Target: Replication protein from Morganellaceae, possibly a single domain of it: MIYSANFQKWGSADDLKCAKWLFSRKCEVFQEMGLKTPKEPNFTDWANDIRLMTTIDGHTHKEICQFYKRITQDDFWKKNVQCPRTLRAQWDDLTLRLAGKKKITIDSVERDETFRLIWGTGWKPKNKIQELAAIQAKKNGLGRMNEVAGLAAWRGIWQQVAEQVAQEVLL
Starting design, a 73-residue minibinder: SRRARRQLRRKKKGAREMLKYLSSLTKGLIKNGIKGEASPSDYLPILAEMKKIASPSEKRQIEKIERVLRKYS

Modelled complex:
Amino acid sequence: MIYSANFQKWGSADDLKCAKWLFSRKCEVFQEMGLKTPKEPNFTDWANDIRLMTTIDGHTHKEICQFYKRITQDDFWKKNVQCPRTLRAQWDDLTLRLAGKKKITIDSVERDETFRLIWGTGWKPKNKIQELAAIQAKKNGLGRMNEVAGLAAWRGIWQQVAEQVAQEVLL
Amino acid sequence: SRRARRQLRRKKKGAREMLKYLSSLTKGLIKNGIKGEASPSDYLPILAEMKKIASPSEKRQIEKIERVLRKYS
């Protein structure tokens, strides 16, 4: 059991274990993004918020961890939720936003052919994915990269744009 | 000091809420046992700290909870 000096915040051993798991996942996200390891939080505050999520909101520790993992797998949302208090406050909104996302199928032939064509004079996009991906590729300077690095960066841009376009159709 | 009095008031309020939680926990322990991984004795240190600032009636309630926790440890 963990508790604050004024007894206003507390959590069970399981609440603390969940809090440490969430922090470990946050550290993994920062490492994946090439960022410095985040500073350790006040684990009493985190355990207290997790206790409220289980005792008042009706979530299990497993559900909380699975939801945070799902959120942090999304390139857009992984930056917006960094503590249990935010996770709790935004739970319903994030549930709806993630429920609206569909798995998309990437046309890898179209993707890779488009990369070869966007640098040519007179090329015009055939669809929104091509248009937005080309804009982002110019902005990020992919034309100055070697072919291997440029193609790798392009595939990431294409994936992100395809997900954005699919989400906009559902809204 | 004013800060010390506010801190003590907040500490007493927190202790009362914690006592409600632990009272519910010990009722569940008597009836069904603790379902979590925590040992009942893990709560004894915090109950000792709470007794330092408890009213006489709260001390009696804490001591009842301590007896239950020790019995099931």
All binding effects and structures described here are computed predictions; nothing has been measured.

The first variant, K11R/Y21D, is compared with the starting design, which serves as the baseline until a variant improves on it. Predicted binding is reduced, so the baseline stays. Both positions are in the binder's helix 1. In the baseline, Lys11 lies against the target's Asn6 and Phe7, and Tyr21 rests on the target's Trp10. The model can't place the variant's new side chains reliably. A likely factor is that Asp21 is small and charged where an aromatic ring had covered Trp10, but the pair doesn't show which change matters more.

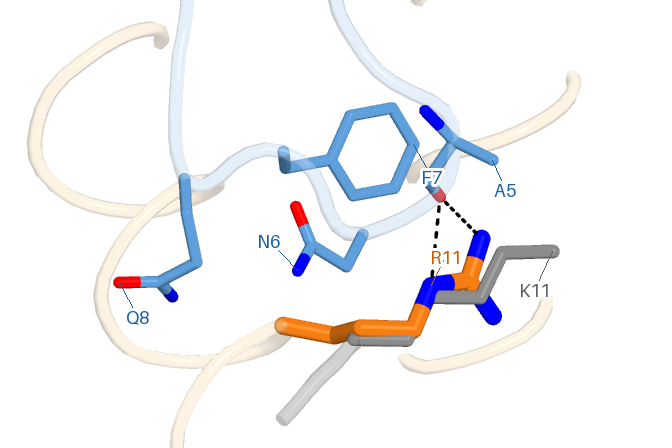
K11R near the target's Ala5, Asn6, Phe7 and Gln8, with the old side chain in gray, the new one in orange and the target's residues in blue. Only one of the repeated predictions is pictured each time, with dashes for its possible hydrogen bonds; the text counts only contacts that most of the models share.

The variant G14K/E49A has sharply reduced predicted binding and is dropped. Gly14, in helix 1, sits close to the target's Asn6, Phe7 and Gln8 with only slight contact, while Glu49, in helix 2, lies against Phe7. The variant has no dependable modelled placement, so its contacts can't be read. Lysine probably brings too much bulk to a tight spot at position 14, while alanine gives up most of the side chain at 49. The two effects can't be separated here.

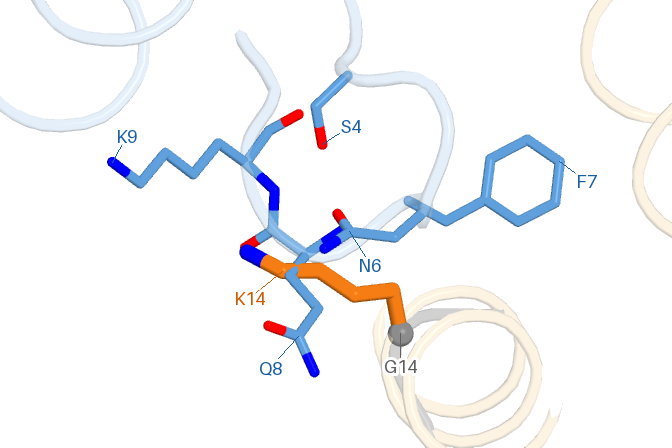
G14K, laid onto the earlier design's pose, beside the target's Ser4, Asn6, Phe7, Gln8 and Lys9.

G14Q/A15L/I46A changes three positions, and predicted binding is greatly reduced; the baseline is kept. Before the change, Ala15 in helix 1 touches the target's Phe7, and Ile46 in helix 2 covers Met1, Tyr3 and Phe7. None of the replacements has a trustworthy modelled position. The variant adds size at 14 and 15 and removes nonpolar surface at 46, which may together spoil the fit, though no single change can be blamed.

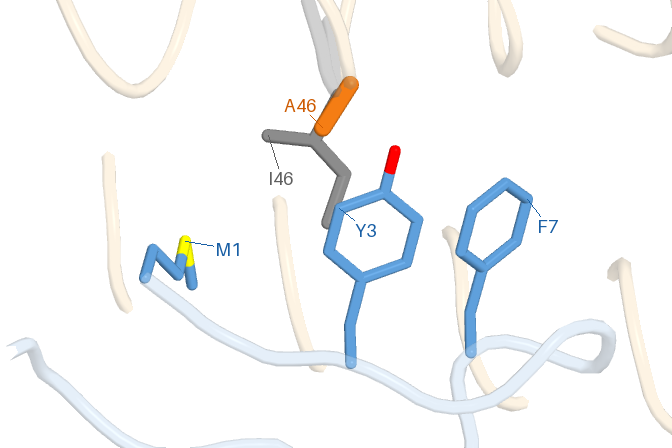
I46A, laid onto the earlier design's pose, with the target's Met1, Tyr3 and Phe7.

With E49Y/I53F, predicted binding is reduced, and the variant isn't carried forward. Glu49 and Ile53 both belong to helix 2, and both contact the target's Phe7 in the baseline. Where the two new aromatic side chains settle is uncertain in the model. Each is larger than the residue it replaces, so crowding around Phe7 is a reasonable guess, but the changes are tested only as a pair.

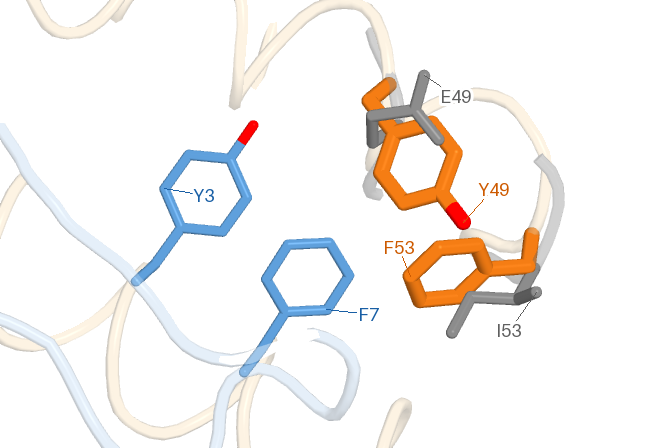
E49Y and I53F near the target's Tyr3 and Phe7.

The variant M18L/Y21D/M50F also meets reduced predicted binding, and the baseline stands. Met18 in helix 1 bridges the target's Met1 and Trp10, Tyr21 lies on Trp10, and Met50 in helix 2 lies on Phe7. The modelled pose is too uncertain to show what replaces these contacts. Asp21 again puts a charge where an aromatic ring had been, which may contribute; the separate effects of Leu18 and Phe50 remain unknown.

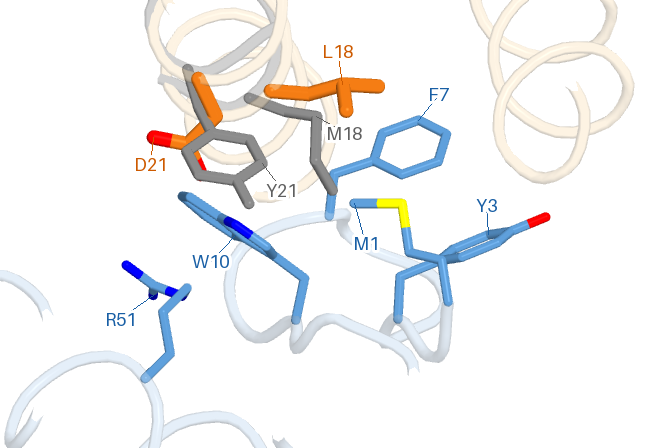
M18L and Y21D, laid onto the earlier design's pose, around the target's Met1, Tyr3, Phe7, Trp10 and Arg51.

For A38K/I46D, predicted binding is strongly reduced, and neither change is kept. Ala38 is in the loop before helix 2 and only grazes the target's Ala13. Ile46 is more involved, lying across Met1, Tyr3 and Phe7. No firm placement emerges for the variant. The likelier problem is Asp46, whose negative charge suits this largely nonpolar patch poorly, although Lys38 may also play a part.

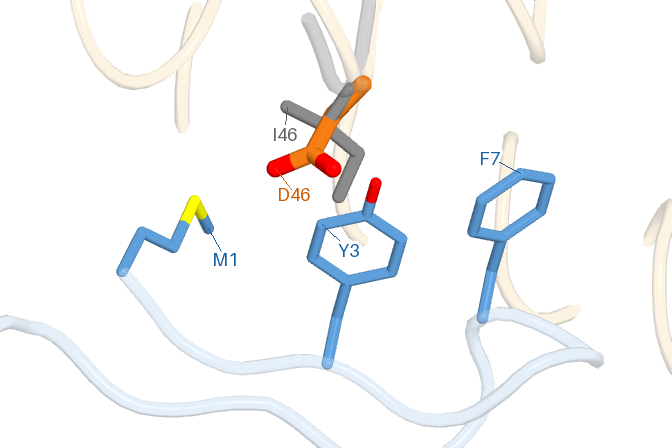
I46D, laid onto the earlier design's pose, facing the target's Met1, Tyr3 and Phe7.

Predicted binding is improved by R10K/I30V, which becomes the new baseline with Lys10 and Val30. Residue 10, in helix 1, hydrogen-bonds to the target's Gln8 through its own backbone, and that bond is present with either side chain. Residue 30, at the far end of the same helix, has no steady contact with the target before or after. Met18 no longer touches Met1. These contacts don't explain the gain, nor do they show which change brings it.

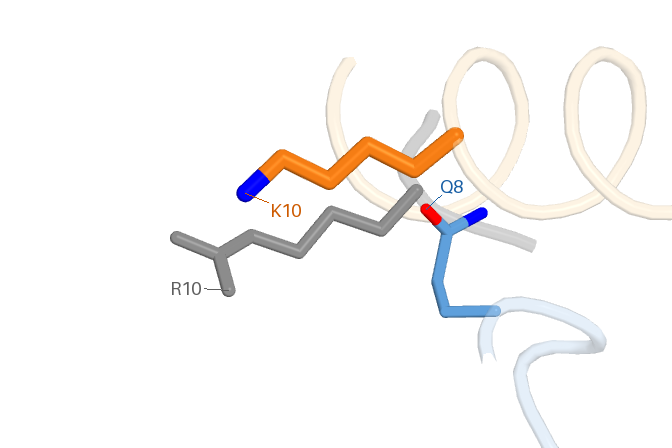
R10K beside the target's Gln8.

K11Q is a single change, and predicted binding is reduced; the baseline keeps Lys11. Here the variant's contacts can be read. Gln11 still lies against the target's Asn6 and Phe7, and its side chain gains a hydrogen bond to the backbone of Ala5. The added bond evidently doesn't make up for what is lost. The missing positive charge is one possible cause, but the contacts alone don't explain the result.

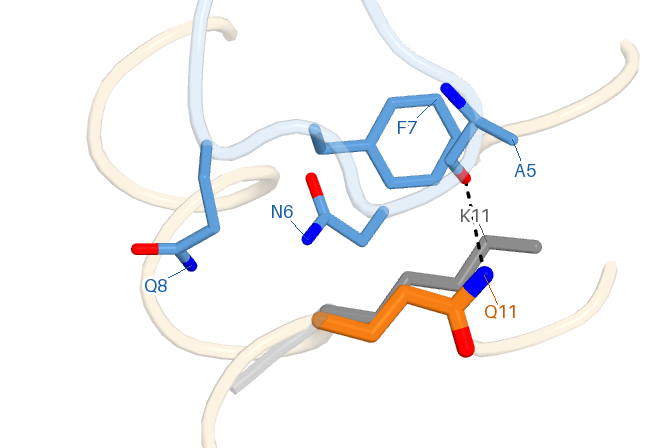
K11Q near the target's Ala5, Asn6, Phe7 and Gln8.

G14T, also made alone, leaves predicted binding greatly reduced, so Gly14 remains. In the current baseline this glycine comes close to the target's Phe7, Gln8 and Trp10 while making little contact. The threonine variant has no reliable modelled pose. Because nothing else changes, the loss belongs to this position, and the simplest inference is that there is little room here for any side chain.

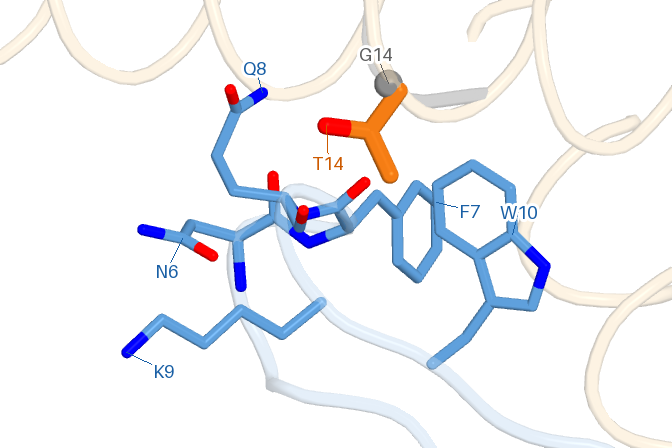
G14T, laid onto the earlier design's pose, with the target's Asn6, Phe7, Gln8, Lys9 and Trp10.

In K10H/Y21H, two helix 1 residues become histidine, and predicted binding is far lower; the variant is set aside. Lys10 supplies the backbone hydrogen bond to the target's Gln8, while Tyr21 in this baseline has only light contact with Trp10 and Ser12. The model doesn't settle on a pose for the variant. Histidine's ring is smaller and more polar than tyrosine's, which may weaken the cover over Trp10, but His10 could matter too.

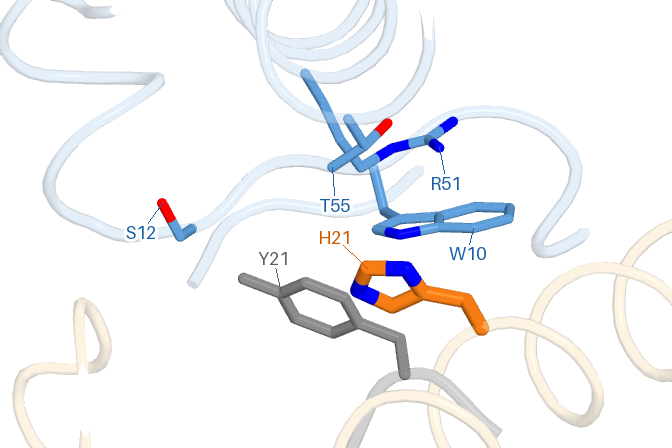
Y21H near the target's Trp10, Ser12, Arg51 and Thr55.

The single change I46P gives improved predicted binding, and Pro46 joins the baseline. Ile46, early in helix 2, touches the target's Tyr3 and Phe7; Pro46 touches both and Met1 as well. Nearby, Asp42 now reaches Met1, and Glu49 gains a hydrogen bond and further contact with Tyr3. In exchange, Ala15 and Ile53 lose their contacts with Phe7. Proline probably suits the patch because it is still nonpolar, while the helix shifts slightly around it.

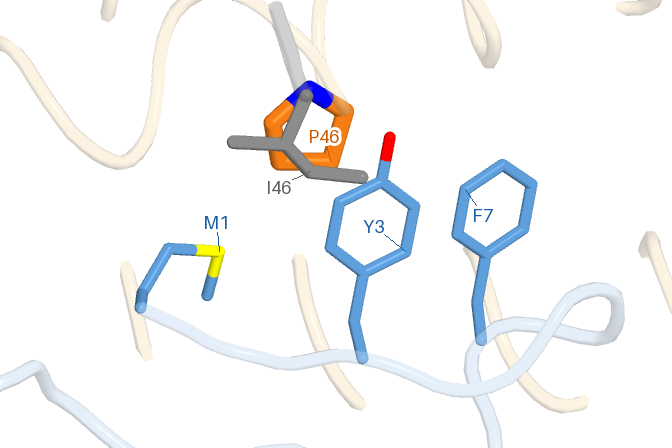
I46P against the target's Met1, Tyr3 and Phe7.

With Y43F/M50S, predicted binding is greatly reduced, and the baseline is unchanged. Both residues are in helix 2: Tyr43 lies on the target's Met1 and Met50 on Phe7. The variant's own contacts can't be trusted. Serine is smaller and more polar than methionine, so lost nonpolar cover over Phe7 is a plausible cause, though Phe43 isn't tested separately.

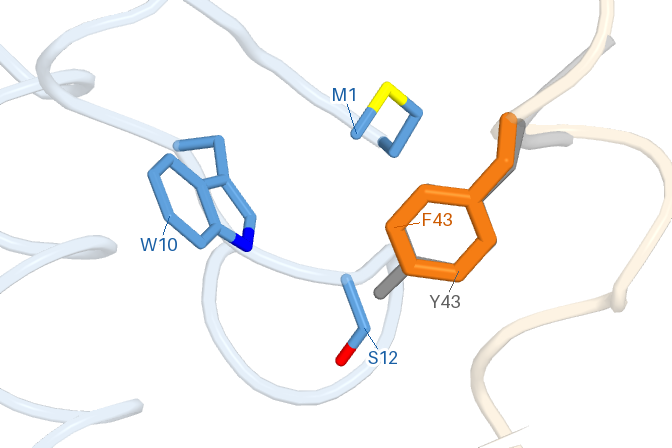
Y43F, laid onto the earlier design's pose, near the target's Met1, Trp10 and Ser12.

K11T/M18V/Y21F alters three helix 1 residues, and predicted binding falls heavily; all three original residues stay. In the baseline, Lys11 covers the target's Asn6 and Phe7, Met18 covers Phe7 and Trp10, and Tyr21 contacts Trp10 and Arg51. The variant isn't placed with confidence. Threonine and valine are shorter than the residues they replace and may not reach as far, but the share due to each change is unknown.

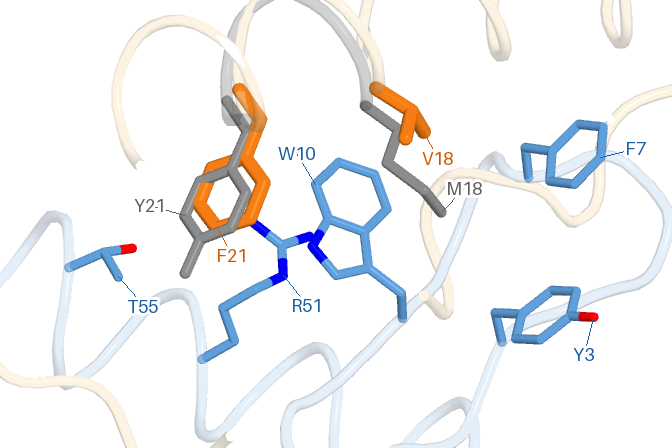
M18V and Y21F, laid onto the earlier design's pose, around the target's Tyr3, Phe7, Trp10, Arg51 and Thr55.

P46E, another single change, causes a large reduction in predicted binding, so Pro46 is retained. Proline here touches the target's Met1, Tyr3 and Phe7, and the model finds no dependable position for the glutamate that replaces it. With nothing else altered, the loss can be assigned to this position. A charged side chain is probably a poor match for these mostly nonpolar neighbors.

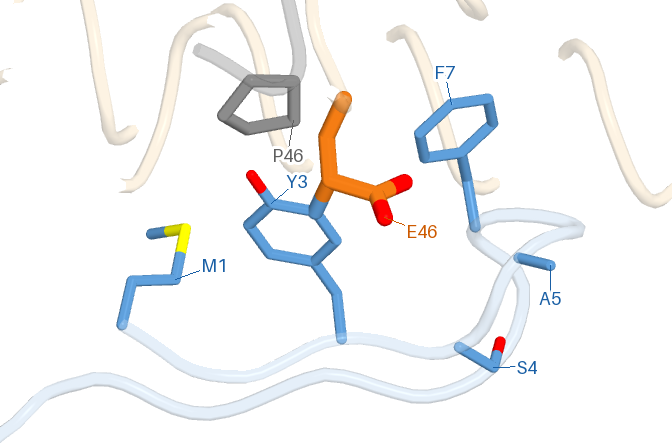
P46E near the target's Met1, Tyr3, Ser4, Ala5 and Phe7.

K10R/D42E/Y43H yields improved predicted binding, and all three changes enter the baseline. Arg10, the starting residue at that position, keeps the backbone hydrogen bond to the target's Gln8. Asp42 had touched only Met1; the side chain of Glu42 hydrogen-bonds to the backbone of Met1 and Ala13 and also contacts Ser12. His43 stays on Met1, as tyrosine did. Ala15 regains Phe7, while Pro46 loses Phe7 and Glu49 loses Tyr3. Glutamate's extra length may explain its wider reach, but the gain belongs to the three changes together.

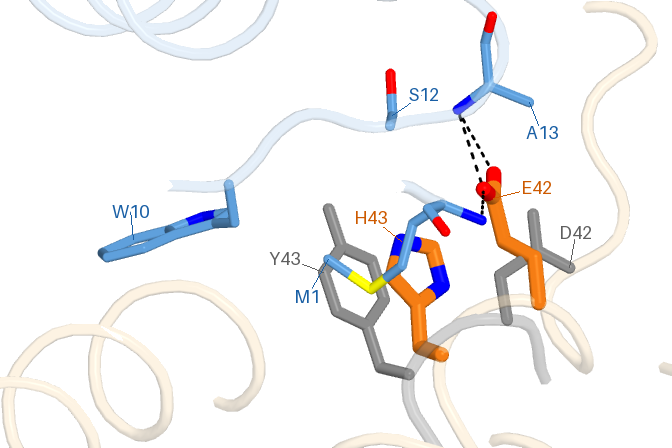
D42E and Y43H with the target's Met1, Trp10, Ser12 and Ala13.

This last baseline is the best design overall, with predicted binding far better than the starting design's. It differs from the start by I30V, D42E, Y43H and I46P.
Final design: SRRARRQLRRKKKGAREMLKYLSSLTKGLVKNGIKGEASPSEHLPPLAEMKKIASPSEKRQIEKIERVLRKYS

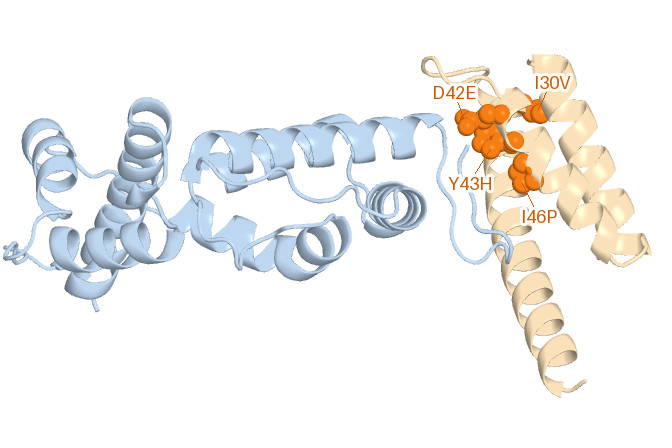
The whole final complex, with the target in pale blue, the binder in pale orange and the side chains that differ from the start as orange spheres.

The predictions favor a binder whose two helices cover the target's first residues, mainly Met1, Tyr3, Phe7 and Trp10. Position 46 needs a compact nonpolar residue: proline does better than isoleucine, and glutamate alone is very costly. Position 14 should stay glycine, since threonine alone is just as harmful and the larger side chains tried there also fail in combination. Lysine is the best choice tested at 11, where glutamine loses ground despite an added hydrogen bond. At position 10 the useful contact comes from the backbone, and both arginine and lysine appear in improved designs.

Other lessons are less certain because changes came together. Glutamate at 42 and histidine at 43 are worth keeping as a pair, with glutamate offering hydrogen bonds to the target's backbone. Met18, Tyr21, Glu49 and Met50 are best left alone, as every variant that altered them lost predicted binding, always alongside other changes. Ala15 also looks best kept small, though leucine was tried only in a triple change. The clearest things to avoid are charge at 46 and bulk at 14.